Nanobody design against ribosome-binding factor A

A tryptophan on a helix is the most distinctive residue of this site, with a histidine about one turn along and a glutamate on another helix nearby. The target is ribosome-binding factor A from Gammaproteobacteria, and the binder is a 117-residue nanobody. All structures and changes in binding described here are computed predictions, and none has been measured.

Target sequence: MAREFSRSDRVAAEVQRELATTIQMEFRNPKLGFITVNTVRVSRDLDVAKVYVGVMNADESQIEESLKILNKSAPWLRHALSGRVRMRRVPELRFVFDESIERGARLTTLIENLDLPDKKDDADSD

Starting nanobody: QVQLQESGGGLVQAGGSLRLSCKASGITVSGVATTWYRQAPGKERELVALILIFGFTYTVDSVKGRFTISRDNVQNTVYLEMNNLKPEDTAVYYCNAFSTSTGEEYWGQGTQVTVSS

Computed backbone of the complex, before any changes:
């Protein structure tokens, strides 16, 4: 039943958990949207962690401002993680907006439209 | 204008103690994360200790158990208590403040700590 995880999978999971906690505690700015840490992907050499974030209840400009501040904060967040995670070297952090939830919603809508009775003019080459 | 002023450095014998102060003006220390760095001659600047806005503290392994970071919100000052000092602790110590609201970073000018053997 239990699946073996690679070292980078374990690093990614630990970074995701501790980073989510740190962001919740330290980024209490009401002009920014509510930031969630959705997925962390760590490079093979463990040098870089790409952090996919959601920004809830936010318009496009709030999302952009939140990402700007997060990426300016990346060196500091890396240092803050140094005492919270069990690794010799914390990866450098890069924050990107997580479009996967929106893409998933679009795909669901497309599938539902394909199941509608009439016209299937939009053929996907999936 | 945001200013950070370090003080409390000086010359001390090995095994001795110093307390560094980082007095802030133009910001409140309770609203920023504060980090002490040090730079020895010919070496790169390195993190020593940090204190987060909500009180989490961290010290690097080389000074763990000897150095303690703390914050006094009334005096608007962050301290680095340094005990059992060793010659390898000799460096210029810098205070750094970081705003998670703006991503802005502020540096003090540094205070010299010299530990004689």
């Amino acid at each position: 039943m239990a699946r073996e995880f690679s070292r980078s999978d374990r690093v990614a999971a630990e970074v995701q958990r501790e980073l989510a906690t740190t962001i919740q505690m330290e980024f209490r700015n009401p002009k920014l949207g509510f930031i969630t840490v959705n997925t962390v992907r760590v490079s093979r050499d463990l040098d870089v962690a790409k952090v996919y974030v959601g920004v809830m209840n936010a318009d496009e400009s709030q999302i952009e401002e939140s990402l700007k501040i997060l990426n300016k904060s990346a060196p500091w967040l890396r240092h803050a993680l140094s005492g919270r995670v069990r690794m010799r070297r914390v990866p450098e952090l890069r924050f990107v907006f997580d479009e996967s939830i929106e893409r998933g919603a679009r795909l669901t809508t497309l599938i539902e439209n394909l199941d509608l009775p009439d016209k299937k003019d939009d053929a996907d080459s999936d | 204008q945001v200013q950070l002023q370090e003080s409390g450095g000086g010359l001390v014998q090995a095994g001795g103690s110093l307390r560094l102060s980082c007095k802030a003006s133009g910001i409140t220390v309770s609203g920023v994360a504060t980090t002490w760095y040090r730079q020895a001659p010919g070496k790169e600047r390195e993190l020593v200790a940090l204190i987060l806005i909500f009180g989490f503290t961290y010290t690097v392994d080389s000074v763990k158990g000897r150095f303690t970071i703390s914050r006094d919100n009334v005096q608007n000052t962050v301290y680095l208590e340094m005990n059992n000092l060793k010659p390898e602790d000799t460096a210029v110590y810098y205070c750094n403040a970081f705003s998670t609201s703006t991503g802005e970073e502020y540096w003090g000018q540094g205070t010299q700590v010299t530990v004689s053997s």

Numbering runs sequentially along each chain and follows no antibody scheme. Every mutation is in the nanobody, and the starting design is the first lead.

Round 1 makes Thr100→Ser in CDR3. The threonine hydrogen-bonds to the backbone of target Glu26 and rests against Glu26, Phe27 and Trp76. The variant comes out behind in the prediction and cannot be placed reliably on the target. Serine keeps the hydroxyl, so the missing methyl group probably matters, either for filling space or for orienting the hydrogen bond.

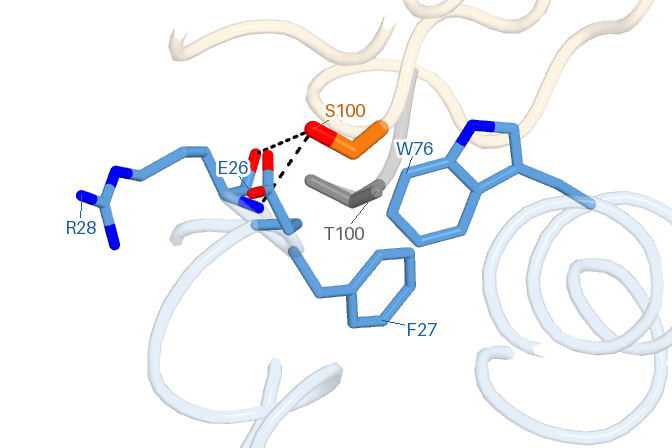
Thr100→Ser beside target Glu26, Phe27 and Trp76, with the old side chain gray, the new one orange and target residues blue. Only one of the repeated predictions is pictured each time, with dashes for its possible hydrogen bonds; the discussion ignores those that don't recur across predictions.

Round 2 tries Leu50→Val in CDR2, where the leucine lies against target His79. This is expected to reduce affinity, and the binding mode becomes uncertain. Valine is shorter and branches nearer the backbone, so it may fail to reach the histidine ring.

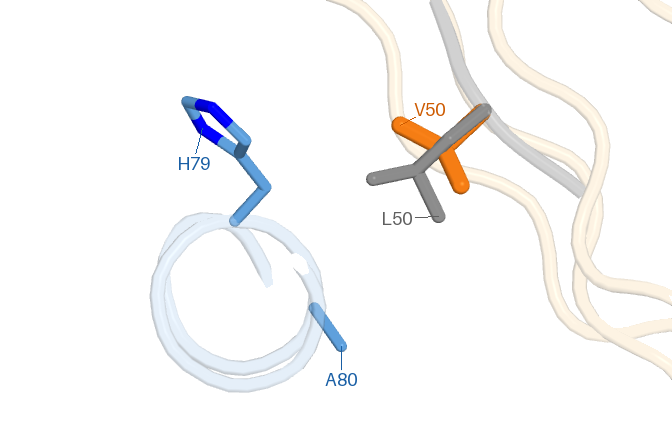
Leu50→Val near target His79 and Ala80, with the variant overlaid on the earlier pose.

Tyr58, also in CDR2, covers target Ser82 and Gly83, and round 3 introduces Tyr58→Glu. The result is a poorer predicted binder with no dependable placement. Such small target residues leave the helix surface open to a flat ring, which a flexible, charged glutamate probably cannot replace.

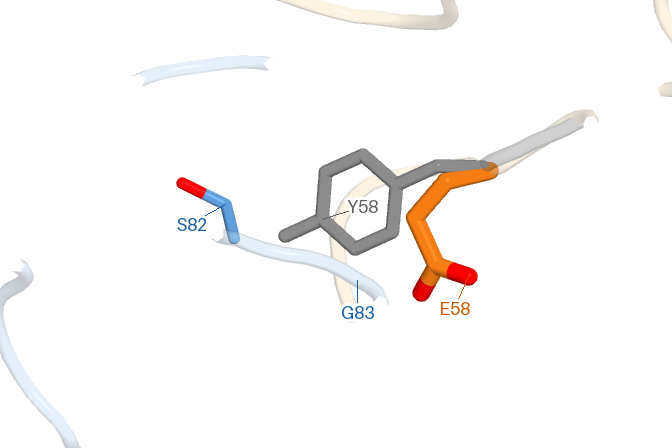
Tyr58→Glu near target Ser82 and Gly83, with the variant overlaid on the earlier pose.

In round 4, Phe56→Glu changes the CDR2 ring that leans on target Gly83 and Arg84. The variant is expected to be a weaker binder, and its position is unresolved. Although glutamate could in principle pair with the arginine, this patch seems to prefer a broad nonpolar face.

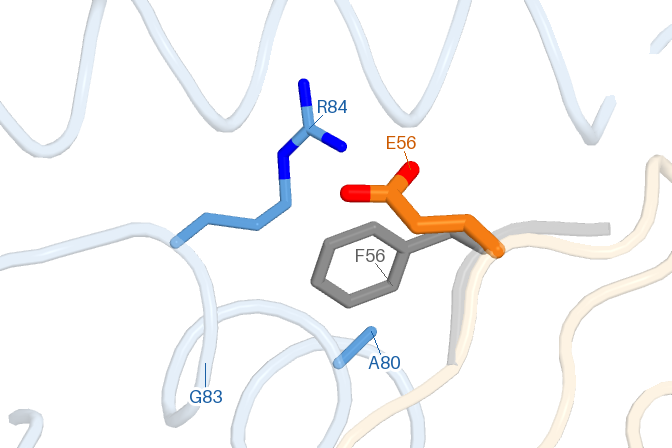
Phe56→Glu near target Ala80, Gly83 and Arg84, with the variant overlaid on the earlier pose.

Round 5 tests Ile53→Tyr. This CDR2 isoleucine touches target Glu26 and hydrogen-bonds to it through its own backbone. The mutant falls behind in the prediction, without a trustworthy pose. Tyrosine could make the same backbone bond, so its bulk or the loss of β-branching may unsettle the loop.

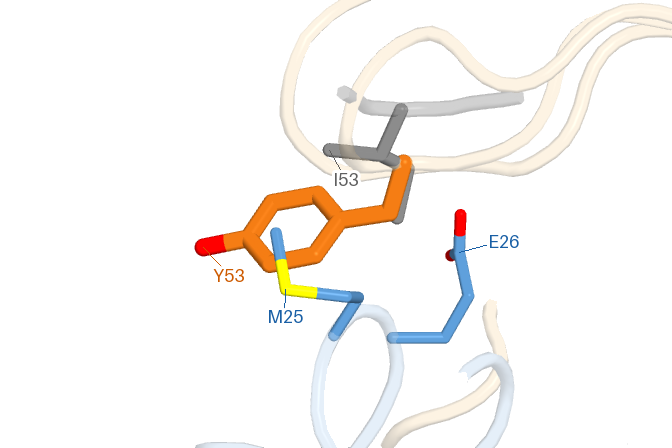
Ile53→Tyr beside target Met25 and Glu26.

Round 6 makes Phe98→His in CDR3, where the phenylalanine sits against target Ser73 and Trp76. The mutation is expected to enhance affinity greatly, and this design becomes the current lead. Histidine keeps both contacts and adds a hydrogen bond to Ser73, while framework Tyr37 now meets target His79. A flat ring with polar nitrogens appears well suited to a spot between a hydroxyl and an indole.

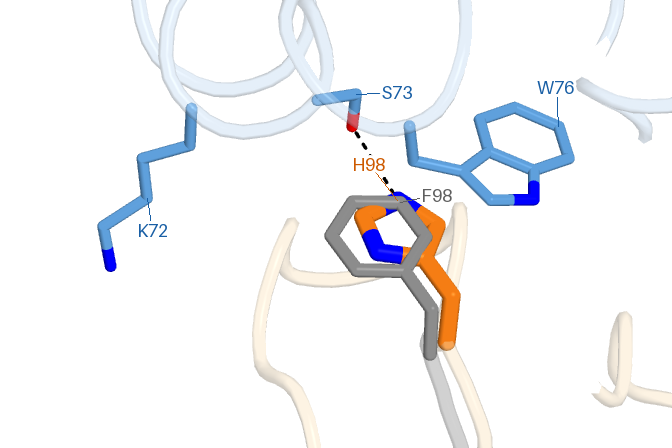
Phe98→His among target Lys72, Ser73 and Trp76.

Round 7 applies Ser101→Arg to a CDR3 residue that only grazes target Asn29 and Ile69. It comes out behind the current lead in the prediction. The arginine makes fuller contact with Asn29, so the contacts do not explain the setback.

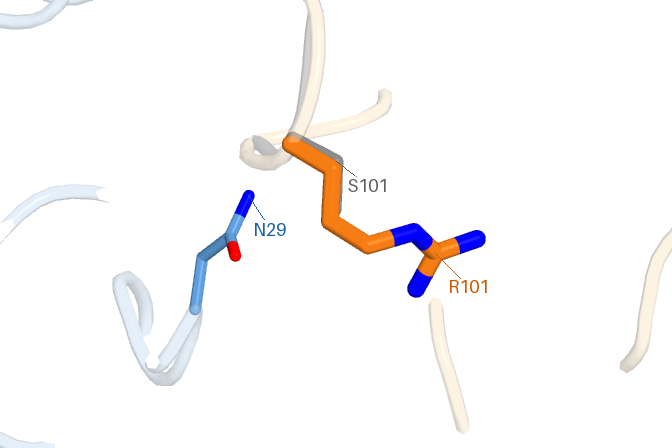
Ser101→Arg beside target Asn29.

Round 8 returns to the ring over target Ser82 and Gly83 with Tyr58→Ile. A weaker binder is expected. Isoleucine touches Ala80 and Gly83 but gives up Ser82. Elsewhere, nanobody Leu50, Phe56 and Thr100 lose contact with target His79, Arg84 and Glu26, respectively. With both a charged and an aliphatic replacement faring worse, the shape of the ring probably helps seat the wider interface.

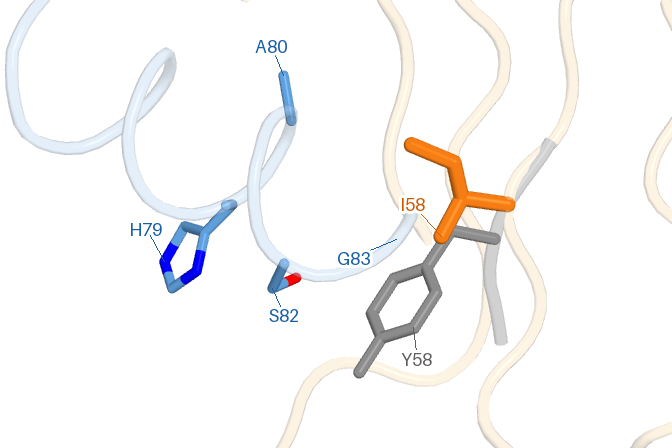
Tyr58→Ile near target His79, Ala80, Ser82 and Gly83.

The mutation in round 9 is Thr102→Phe, at a CDR3 position that brushes target Ile69 and Lys72. The prediction puts it far behind. The phenylalanine finds no lasting partner, and the nanobody shifts. Its Thr35 gains a hydrogen bond to target Trp76, while Phe54 trades target Met25 for Arg84, Phe56 trades Arg84 for Ser82, and Tyr37 leaves His79. The large ring may be incompatible with the earlier seating of the loop.

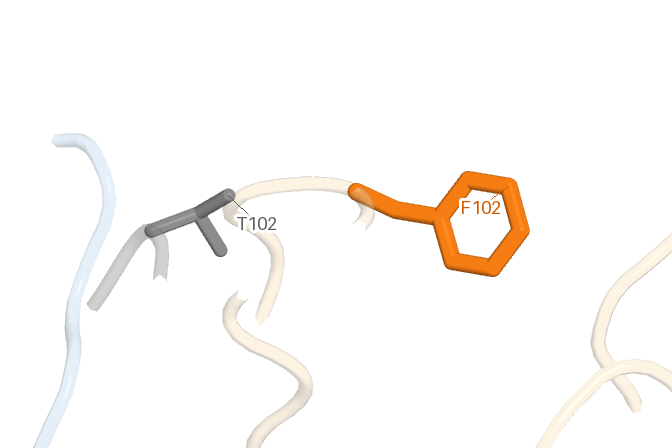
Thr102→Phe, with the old binder overlaid on the new pose and no target residue close enough to be drawn.

Round 10 tries His98→Ile, replacing the ring that hydrogen-bonds to target Ser73 and lies against Trp76. This is a much poorer predicted binder, and no reliable pose emerges. Isoleucine offers neither a flat face nor a hydrogen-bonding side chain. Taken with the original phenylalanine, it suggests that hydrophobicity alone serves this position less well than a polar ring.

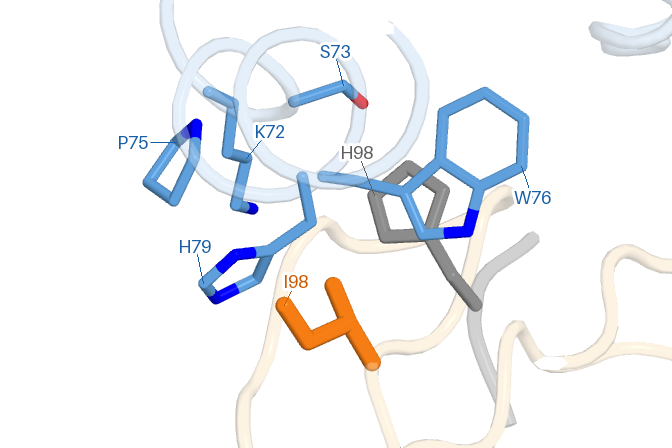
His98→Ile near target Lys72, Ser73, Trp76 and His79.

In round 11, Ala33→Gly removes a CDR1 methyl group that contacts target Trp76. The design comes out ahead in the prediction and takes over as the current lead. Glycine only skims the tryptophan, while nanobody Leu50 gains a contact with target Ala80. The extra room may let the helix settle closer to CDR2.

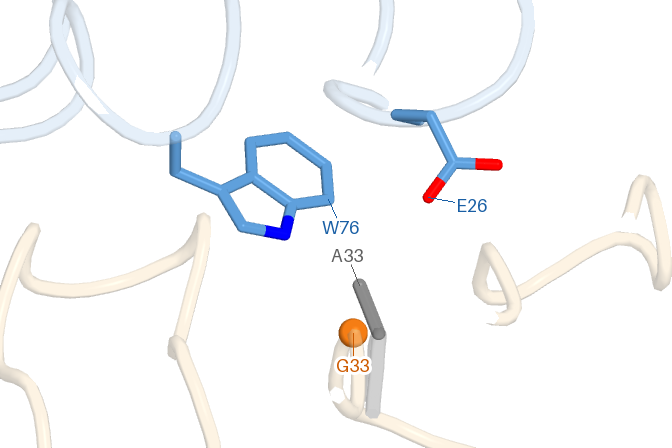
Ala33→Gly near target Glu26 and Trp76.

Round 12 combines Leu50→Ile + Ile53→Ala + Phe54→Leu + Glu105→Arg. In CDR2, Leu50 touches target His79 and Ala80, Ile53 and Phe54 both contact Glu26 and make backbone hydrogen bonds to it, and Phe54 also meets Met25. Glu105 in CDR3 just reaches target Trp76. The set is expected to reduce affinity sharply. The nanobody adopts a different pose in which none of the new residues holds a consistent contact. Reshaping so much of CDR2 may undo its fit, but no single mutation can be blamed.

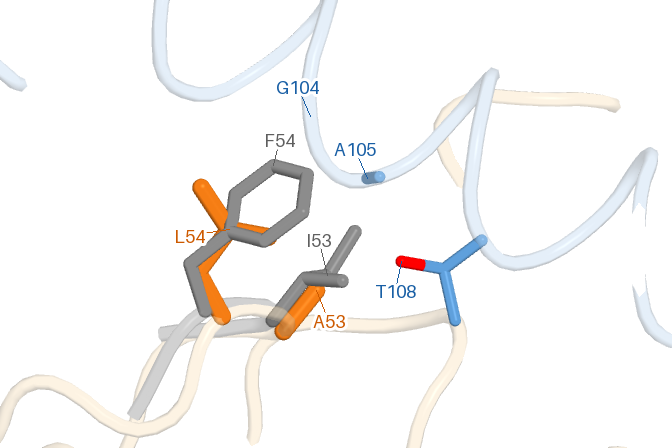
Phe54→Leu and Ile53→Ala with target Gly104, Ala105 and Thr108, the old binder overlaid on the new pose.

Round 13 repeats Ser101→Arg, now on the lead carrying Gly33, where the serine lightly touches target Asn29, Leu32 and Ile69. Predicted binding is essentially unchanged, and the current lead stays. The arginine makes only glancing contact with Asn29 and Ile69. Given round 7, its effect may depend on the background, but it helps alone in neither.

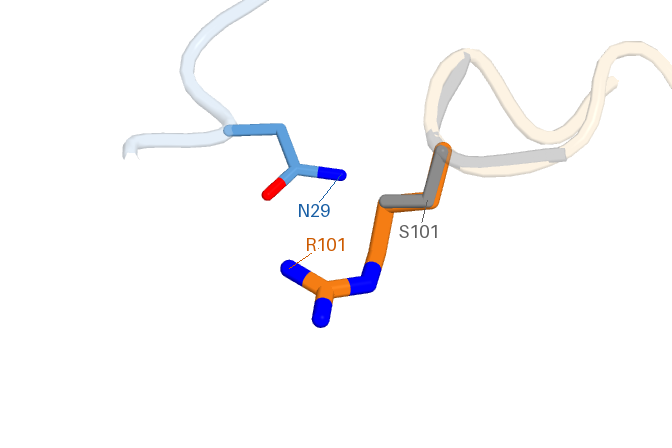
Ser101→Arg near target Asn29.

Round 14 makes Phe54→Ser + Ser101→Arg + Glu104→Asp + Glu105→Asp. Phe54 lies against target Met25 and Glu26, with a backbone hydrogen bond to the latter. In CDR3, Ser101 grazes the target around Asn29, Glu104 forms a salt bridge with target Lys72, and Glu105 brushes Trp76. The combination is expected to be a stronger binder and becomes the current lead. Ser54 keeps the Met25 contact and backbone bond and adds a hydrogen bond to Glu26. Arg101 makes a backbone hydrogen bond with Asn29, Asp104 preserves the salt bridge, and Asp105 has no regular partner. A hydroxyl plausibly suits the target glutamate better than a phenyl ring does, but the gain belongs to the set as a whole.

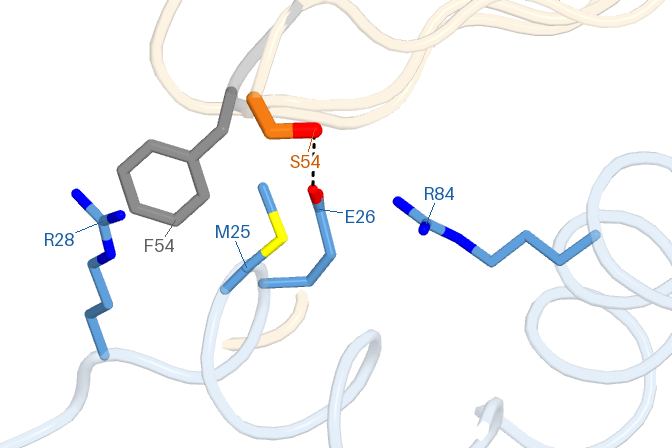
Phe54→Ser near target Met25, Glu26 and Arg84.

Round 15 brings together Leu50→His + Leu52→Arg + Thr100→Asp + Asp104→Tyr. Leu50 contacts target His79 and Ala80, and its CDR2 neighbor Leu52 spans Glu26, Trp76 and Ala80. Thr100 bonds to the Glu26 backbone beside Phe27 and Trp76, and Asp104 pairs with Lys72. The variant comes out far behind in the prediction, with no credible placement. Likely costs include charges pushed in beside the tryptophan, an acid next to Glu26 and a lost salt bridge, though their shares cannot be separated.

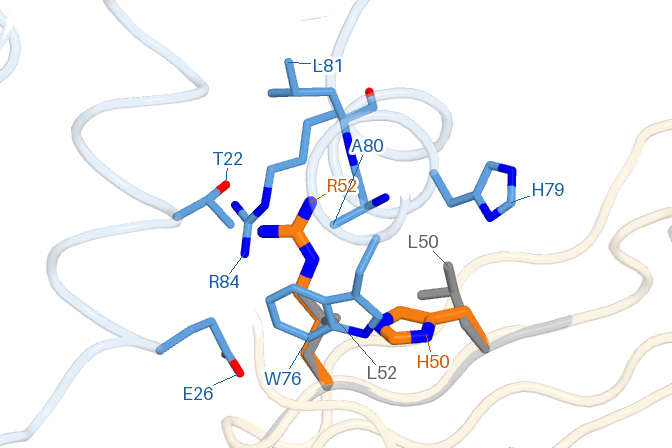
Leu52→Arg and Leu50→His near target Glu26, Trp76, His79 and Ala80, with the variant overlaid on the earlier pose.

The best design overall is the lead from round 14, which carries Ala33→Gly + Phe54→Ser + Phe98→His + Ser101→Arg + Glu104→Asp + Glu105→Asp. It is a far better predicted binder than the start, and its interface is modelled with confidence. It also shows a hydrogen bond from Tyr37 to target His79 and a backbone hydrogen bond between Thr102 and target Lys72.

Final nanobody: QVQLQESGGGLVQAGGSLRLSCKASGITVSGVGTTWYRQAPGKERELVALILISGFTYTVDSVKGRFTISRDNVQNTVYLEMNNLKPEDTAVYYCNAHSTRTGDDYWGQGTQVTVSS

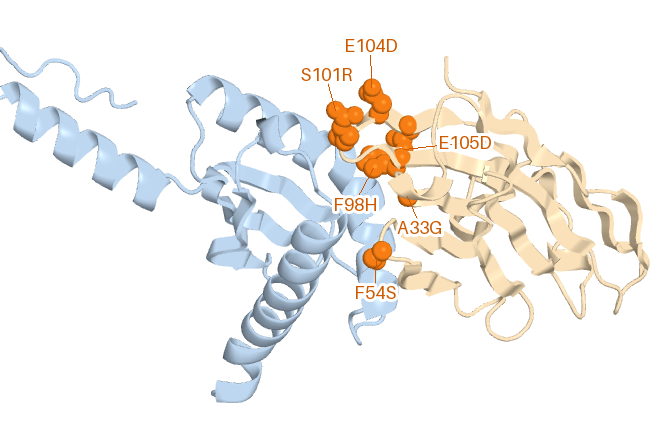
The final complex, with the target pale blue, the nanobody pale orange and side chains that differ from the start as orange spheres.

The predictions favor a nanobody that surrounds target Trp76 without crowding it, using a polar histidine ring at 98 that also bonds to target Ser73, threonine at 100, leucine at 52 and glycine at 33. Further along that helix, they favor Leu50 against target His79 and Ala80, supported by framework Tyr37 and Leu47, and aromatic rings at 56 and 58 over target Ser82, Gly83 and Arg84. Target Glu26 is held by hydrogen bonds from Ile53, Ser54 and Thr100, and target Lys72 by an acid at 104, although the choice of serine at 54 and aspartate at 104 is supported only in combination. The predictions argue against trimming Leu50 or Thr100, replacing the rings at 56, 58 or 98 with the acidic or aliphatic residues tried there, and putting bulky aromatics at 53 or 102.